# Point mutations in a minibinder against translation initiation factor IF-1

The target was translation initiation factor IF-1 from Alphaproteobacteria.

Target sequence: MAKTEPIIVTGEVIKVLPKETKFKVKLSDSEHIITAYISGKIRMHHIKIIRGDKVDVEMTPYDLNMGRITHRHK

Starting binder sequence: MSAEQERLFREKLRKVLEENGGKPNGAKTIDIIMNVLKLKPKNFNMVGRLVIRLHFKAIGEGMSEDEIVNVMAEEIKKLKARVDALDAQ

Predicted complex (target, then binder):
């Protein structure tokens, strides 16, 4: 599999989906909303993601509707 | 961005759109931008964010191939100017 760099975008969590493992995130650069899941790092550190949190999301150009939350801004 | 780079970008992007039923292809568009403008790996994230934004705009507004090419050409001119300004620091 060819390696590609992740595209890092910022966004705001607008909805926490059931089981609190997936989230709807509104991207800061647009009005578009993606579905994001938490990274293993976020889960391992027991960081809770709630509505309104500002987050970093990793995306790839191959699936622009999904992302991975890697960082929660304070 | 030179006139030749702009012409080459428009030509390559139009081929991608034609091959994809008039719809943008994010990965191929990023590759075209990086290659035509000879950008470095450090510029990848900036290009990626631009392409994501324009991808959703094109789909959401139902843009024609001509509109997509024109909008993207203008945005990459701005992106190249930003890259050049950063390199001059």
């Amino acid at each position: 599999m060819a390696k590609t760099e992740p595209i890092i975008v910022t966004g705001e969590v607008i909805k926490v989906l059931p089981k609190e493992t997936k989230f709807k995130v509104k991207l800061s650069d647009s009005e578009h909303i993606i579905t994001a899941y938490i990274s293993g790092k976020i889960r391992m550190h027991h960081i809770k993601i709630i509505r309104g949190d500002k987050v970093d999301v990793e995306m790839t150009p191959y699936d622009l509707n999904m992302g991975r939350i890697t960082h929660r801004h304070k | 961005m030179s006139a030749e780079q702009e012409r080459l970008f428009r030509e390559k992007l139009r081929k991608v759109l034609e091959e994809n039923g008039g719809k943008p292809n994010g990965a191929k568009t990023i590759d075209i931008i990086m290659n035509v403008l000879k950008l470095k790996p450090k510029n990848f994230n900036m290009v990626g964010r631009l392409v994501i934004r324009l991808h959703f705009k094109a789909i959401g507004e139902g843009m024609s191939e001509d509109e997509i090419v024109n909008v993207m050409a203008e945005e990459i001119k701005k992106l190249k100017a930003r890259v050049d300004a950063l390199d001059a620091q």

All structures and changes in binding described here were computed predictions, and none was measured.

## N45I

The N45I mutant, altered in the binder's third helix, ranked far worse than the starting sequence, which remained the parent sequence. Asn45 had hydrogen-bonded to the backbone of target Pro6 and rested against target Ile8, whereas the mutant could not be placed reliably on the target. Isoleucine branches at its β-carbon, and that bulk near the helix backbone may have fitted poorly against the target strand.

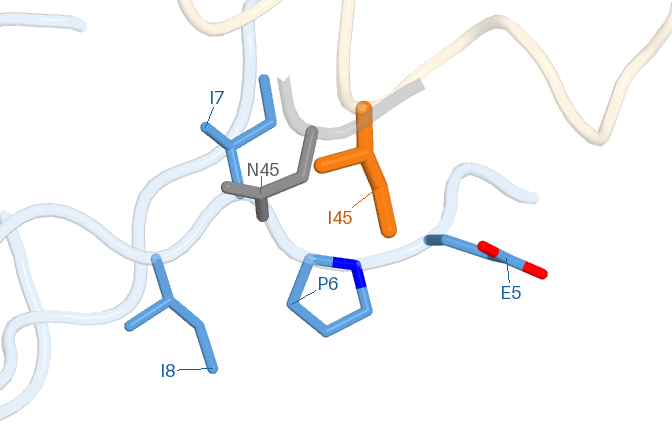
N45I is shown with the old side chain in gray, the new one in orange, and target Glu5, Pro6, Ile7 and Ile8 in blue. In every panel, a dashed line is a polar contact in that particular model; some don't hold up in repeat predictions, and the text doesn't count them.

## R49L

Replacing binder Arg49 with leucine, one turn further along the helix, gave a worse ranking and was not kept. The arginine had lain against Val9 in a target strand, and the mutant's binding mode was uncertain. Although leucine is chemically suited to a valine neighbor, it may have lacked the necessary reach.

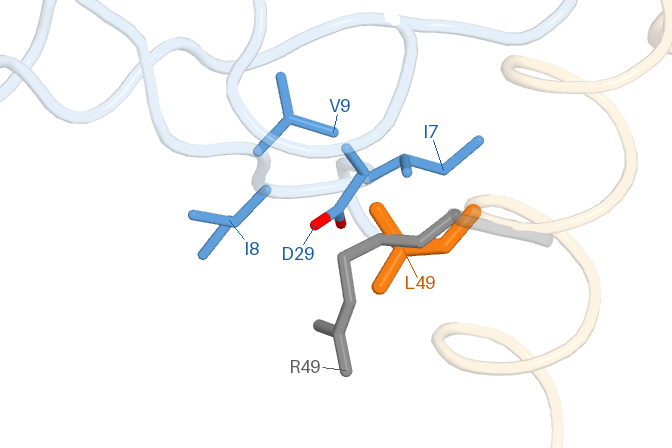
R49L is shown beside target Ile7, Ile8, Val9 and Asp29.

## F56L

F56L also ranked worse and was set aside. Phe56, in the binder's third helix, had contacted the target loop residues His32 and Leu64. No dependable complex emerged with leucine, so it could only be inferred that a broad aromatic ring covered this patch better than a smaller aliphatic group.

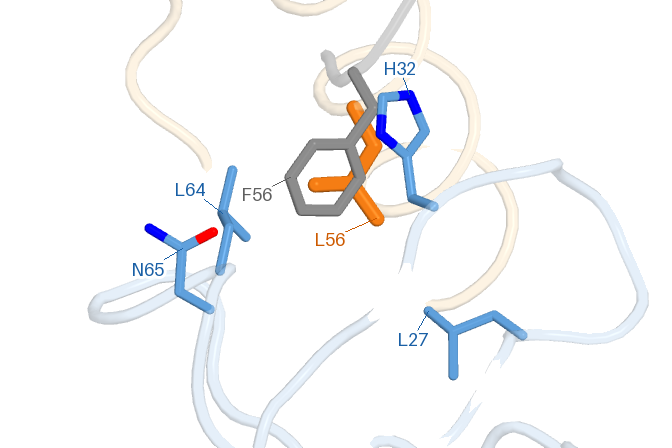
F56L appears with target Leu27, His32, Leu64 and Asn65.

## A27P

In the binder's second helix, A27P ranked worse than the parent sequence and was dropped. Ala27 had sat against Pro61 and Tyr62 in a target loop, but the mutant's placement was unresolved. The proline ring may have crowded a site suited to a methyl group, or disturbed the local backbone.

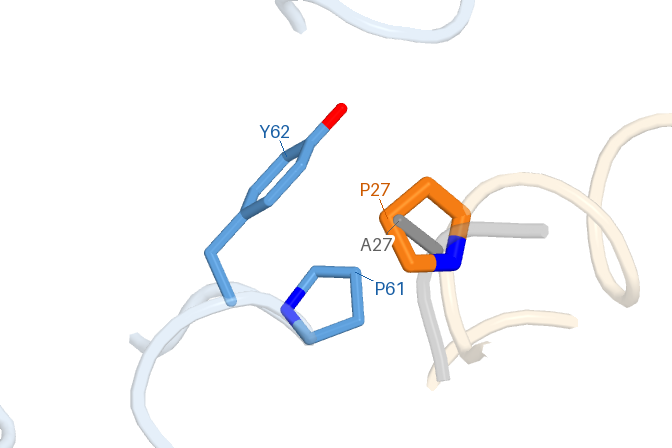
A27P is drawn next to target Pro61 and Tyr62.

## N45M

Methionine at binder position 45 left the ranking about the same, and the parent sequence kept asparagine. Met45 gave up the hydrogen bond to the backbone of target Pro6 but touched target Ile7 as well as Ile8. Meanwhile, binder Arg49 exchanged its contact with target Val9 for a hydrogen bond to the Ile8 backbone. These gains and losses may have balanced, suggesting that isoleucine had suffered more from its shape than from being nonpolar.

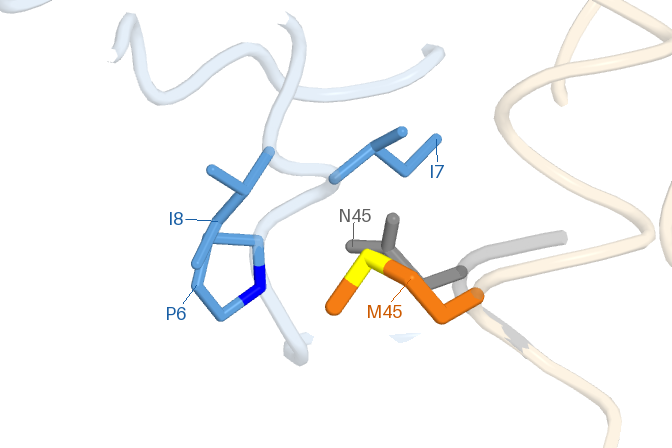
N45M is shown with target Pro6, Ile7 and Ile8.

## F44I

The ranking was worse with F44I, which was not carried forward. In the binder's third helix, Phe44 had leaned on target Glu5 and Ile7, where a loop leads into a strand. The mutant yielded no trustworthy arrangement of the two chains. A shorter, branched side chain was plausibly unable to span both residues as the ring had.

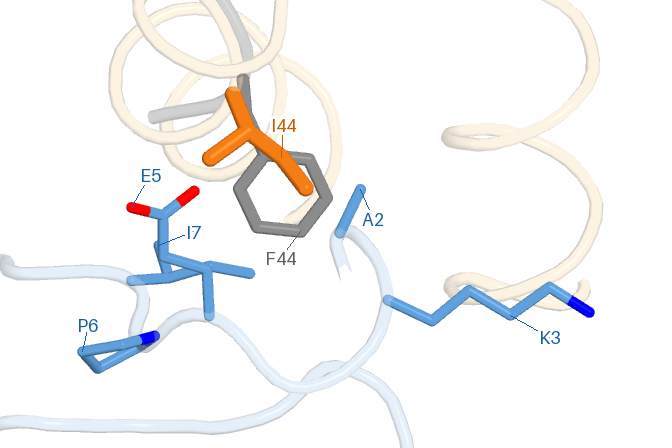
F44I appears alongside target Ala2, Lys3, Glu5, Pro6 and Ile7.

## G26P

G26P ranked better, and this mutant became the parent sequence. Gly26, in the binder's second helix, had only grazed target Pro61, whereas Pro26 fitted against both Pro61 and Leu64. Binder Asn45 also gained a contact with target Ile7. The ring probably supplied nonpolar surface that glycine could not offer this loop, and its rigidity may have steadied the binder's backbone.

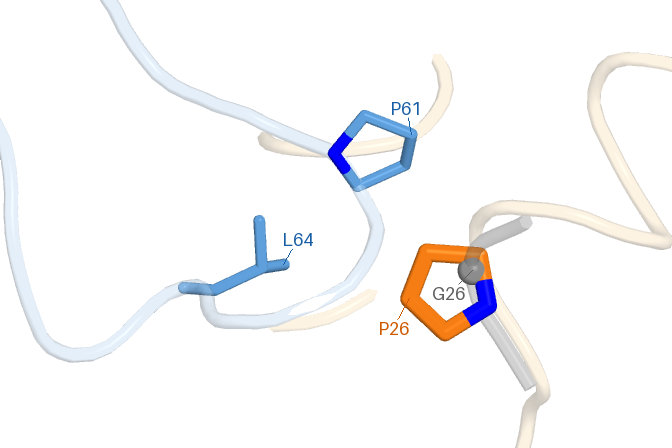
G26P is shown beside target Pro61 and Leu64.

## K38G

The K38G mutant ranked about level with the new parent sequence and was not adopted. Position 38 lay in a binder loop, where neither lysine nor glycine made a lasting contact with the target. Removing a charge and adding flexibility there appeared to matter little.

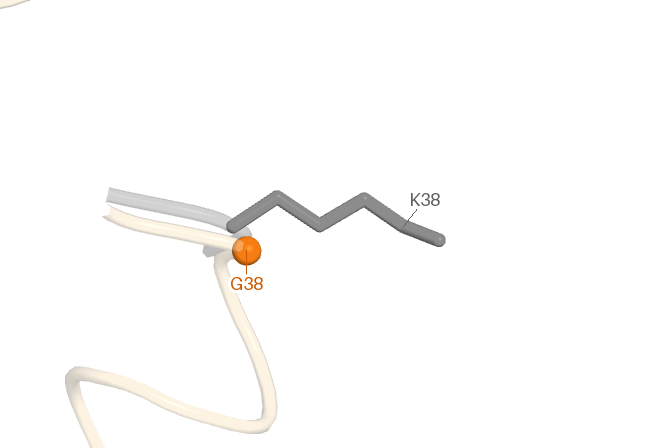
K38G is shown with no target residue near enough to be drawn.

## I30A

Shortening binder Ile30 to alanine ranked far worse, so isoleucine stayed. From the second helix, Ile30 had pressed against target Pro61, while Ala30 made no consistent contact. The losses extended to the third helix, where binder Asn45 no longer packed against target Ile7 and Ile8, and binder Ile52 lost target Met59. The bulk of Ile30 may therefore have helped seat both helices.

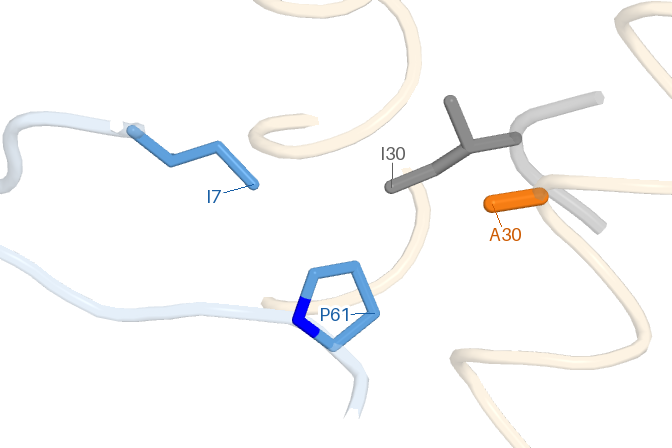
I30A is drawn with target Ile7 and Pro61.

## F56M

With methionine replacing binder Phe56, the design ranked worse and was discarded. Both residues touched target His32 and Leu64, and both formed a hydrogen bond from their own backbone to His32, so the contacts did not explain the difference. Taken with F56L, the result suggested a preference for a flat, rigid ring.

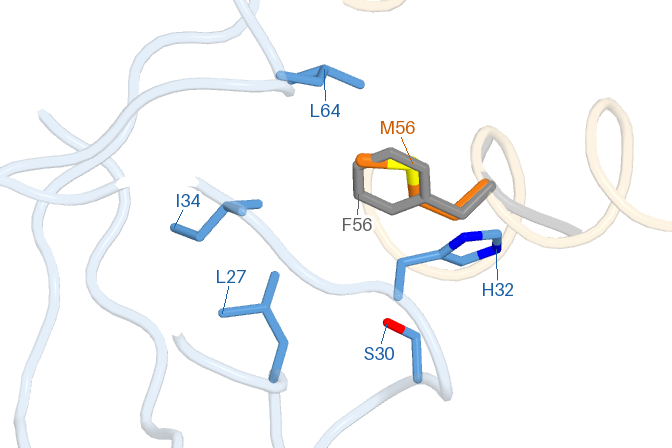
F56M appears among target Leu27, Ser30, His32, Ile34 and Leu64.

## I52W

I52W ranked far worse than the parent sequence and was rejected. Ile52, in the binder's third helix, had nestled among target Ile7, Met59 and Leu64, a nonpolar cluster formed by strand and loop residues. With tryptophan, the binder had no well-defined position on the target. The indole was probably too large for the space that isoleucine had filled.

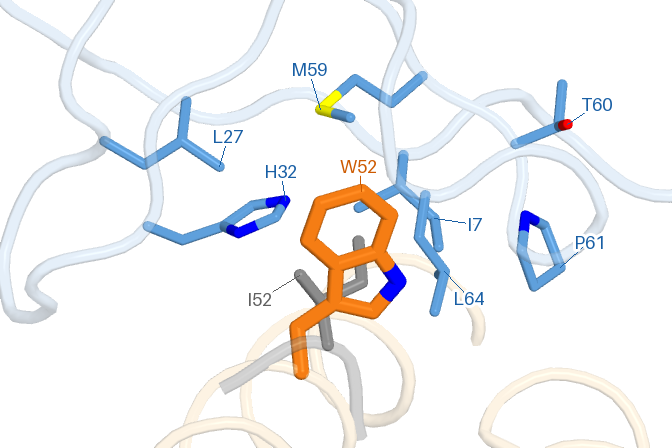
I52W is shown with target Ile7, Leu27, His32, Met59, Thr60, Pro61 and Leu64.

## F44Y

Changing binder Phe44 to tyrosine produced a better ranking, and F44Y joined G26P in the parent sequence. Tyr44 preserved the ring's contacts with target Glu5 and Ile7 and added a hydrogen bond to the Glu5 backbone. Neighboring binder Asn45 lost its bond to the backbone of target Pro6 and its contact with Ile7. The polar anchor offered by the hydroxyl group apparently outweighed those losses.

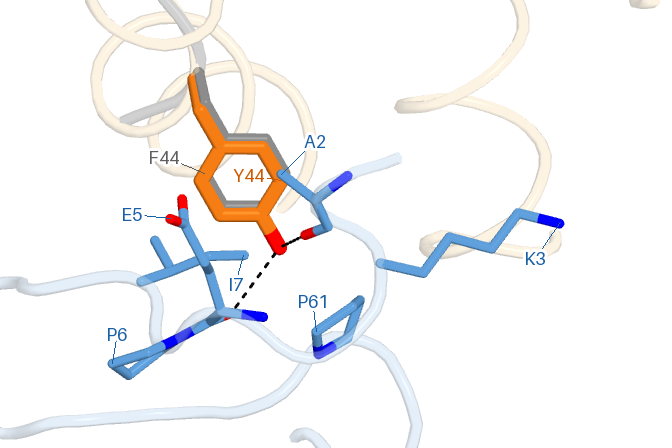
F44Y is drawn beside target Ala2, Lys3, Glu5, Pro6, Ile7 and Pro61.

## P41V

P41V made essentially no difference to the ranking, and proline was retained. Pro41, early in the binder's third helix, had no persistent contact with the target, and valine merely brushed target Glu5. So marginal a contact was unlikely to add much to predicted binding.

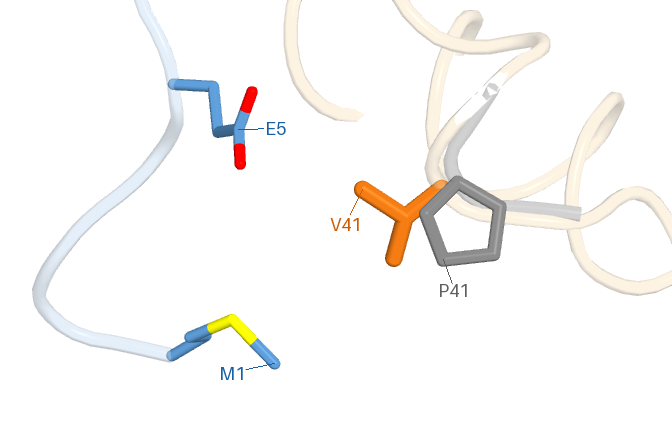
P41V appears with target Met1 and Glu5.

## R49A

The R49A mutant ranked worse, leaving the parent sequence unchanged. Binder Arg49 had rested on target Val9, whereas alanine only skimmed target Ile7 and Val9. Both shorter replacements had now fared worse, consistent with a need for arginine's long side chain, although a contribution from its charged tip could not be excluded.

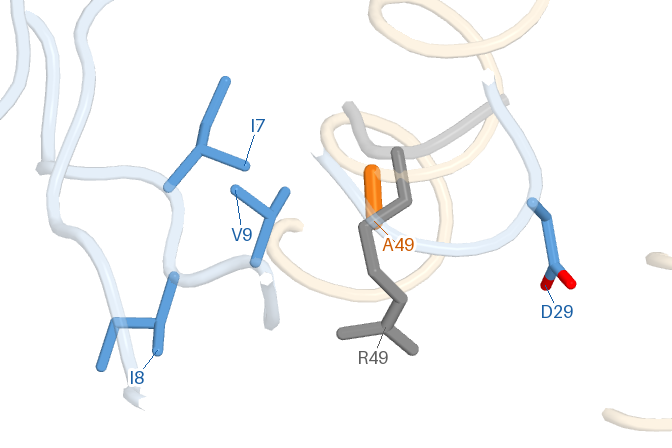
R49A is shown near target Ile7, Ile8, Val9 and Asp29.

## N45Q

Glutamine at binder position 45 ranked better and was carried forward with G26P/F44Y. In the parent sequence, Asn45 had touched target Ile8 and hydrogen-bonded to its backbone. Gln45 lost that packing but bonded to the backbones of both target Pro6 and Ile8, and binder Phe56 gained a contact with target Leu27. One extra methylene probably let the amide reach both backbone sites at once, without the β-branching of isoleucine.

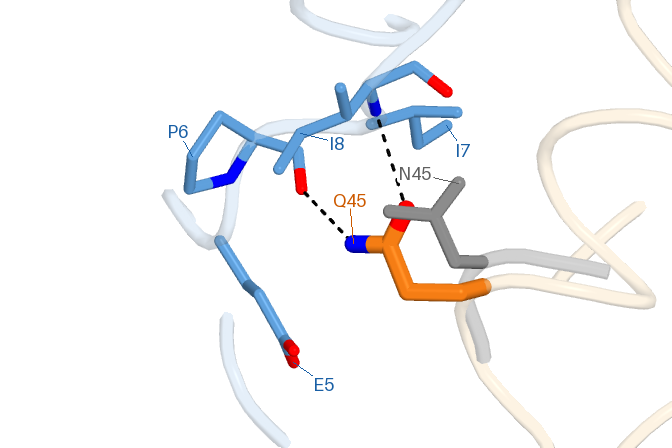
N45Q is drawn alongside target Glu5, Pro6, Ile7 and Ile8.

## I52Y

Tyrosine in place of binder Ile52 ranked far worse and was not retained. Tyr52 kept the contacts with target Ile7, Met59 and Leu64, added Pro61, and hydrogen-bonded to the backbones of Met59 and Thr60. Binder Gln45 also gained target Ile7, but binder Ile30 lost its contact with target Pro61.

The added contacts did not account for so poor an outcome. As with tryptophan, the ring may have been too bulky, here displacing Ile30 from the target, and burying a hydroxyl among nonpolar residues may have carried a further cost.

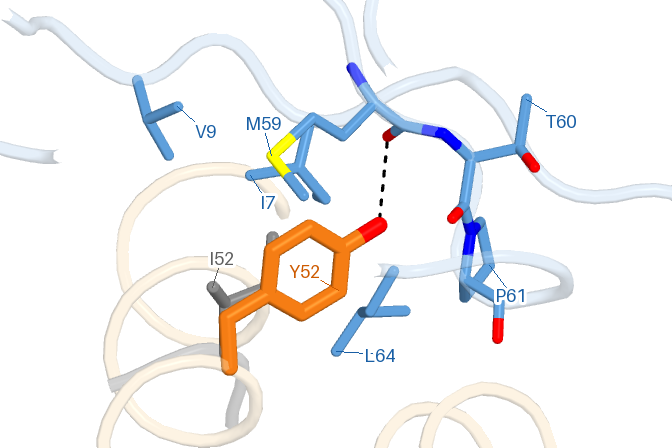
I52Y appears among target Ile7, Val9, Met59, Thr60, Pro61 and Leu64.

## F56V

A worse ranking followed F56V, and the binder kept Phe56. Valine still touched target His32 and Leu64 but no longer reached Leu27. In addition, binder Ile52 and His55 both lost target Leu64, and binder Arg53 lost target Asp29. In line with the leucine and methionine mutants, the aromatic ring seemed to fill this site best, perhaps also holding its neighbors against the target.

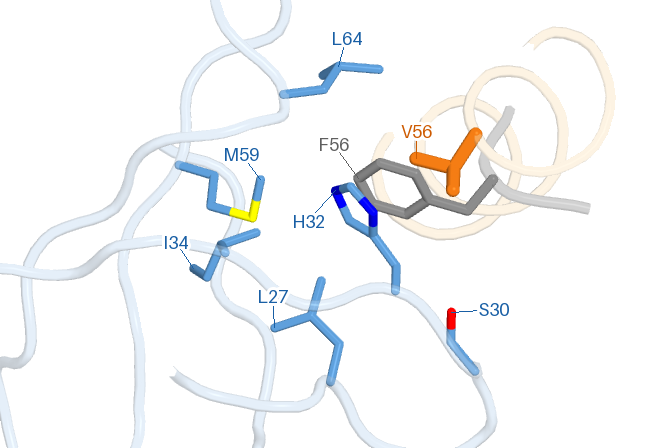
F56V is shown with target Leu27, Ser30, His32, Ile34, Met59 and Leu64.

## A3E

The A3E mutant ranked on a par with the parent sequence and was not taken forward. Neither alanine nor glutamate at this position in the binder's first helix engaged the target steadily, which probably explained why the added charge had so little effect.

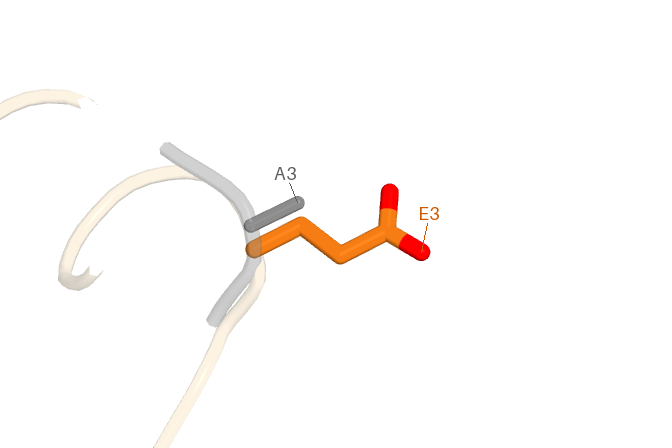
A3E is shown without target residues, as none lay close enough to be drawn.

## G26P/F44Y/N45Q

The best design overall carried G26P/F44Y/N45Q. It ranked far better than the starting sequence, and its interface was predicted with confidence.

Final binder sequence: MSAEQERLFREKLRKVLEENGGKPNPAKTIDIIMNVLKLKPKNYQMVGRLVIRLHFKAIGEGMSEDEIVNVMAEEIKKLKARVDALDAQ

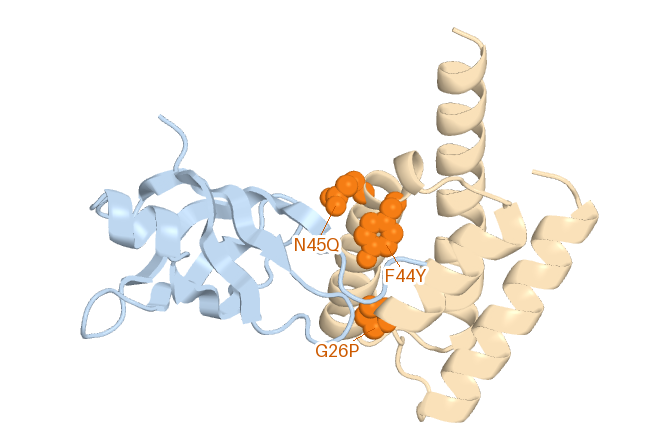
The whole final complex is shown with the target in pale blue, the binder in pale orange and the side chains of G26P/F44Y/N45Q as orange spheres.

## What the predictions favored against IF-1

The predictions favored closely fitted nonpolar side chains on the binder's second and third helices. Binder Pro26, Ala27 and Ile30 covered the target loop around Pro61, with proline helping at position 26 but hurting at 27. Binder Ile52 suited the cluster of target Ile7, Met59 and Leu64, while the aromatic ring of binder Phe56 outperformed every aliphatic replacement tried beside target Leu27, His32 and Leu64. Binder Arg53 and His55 also contacted the target, but neither was varied.

Along the target stretch from Glu5 to Ile8, the predictions favored side chains able to hydrogen-bond to the backbone, namely tyrosine at binder position 44 and glutamine at 45. Arginine was preferred at binder position 49, although it was not among the final design's steady contacts.

The binder changes to avoid, by these predictions, were above all large aromatics at 52, truncation at 30 and β-branched isoleucine at 45, followed by loss of the ring at 44 or 56, shorter side chains at 49 and proline at 27. The mutations at 3, 38 and 41, outside the interface or at its rim, made little difference. Extra contacts appeared to improve predicted binding only when the side chain also fitted the space available.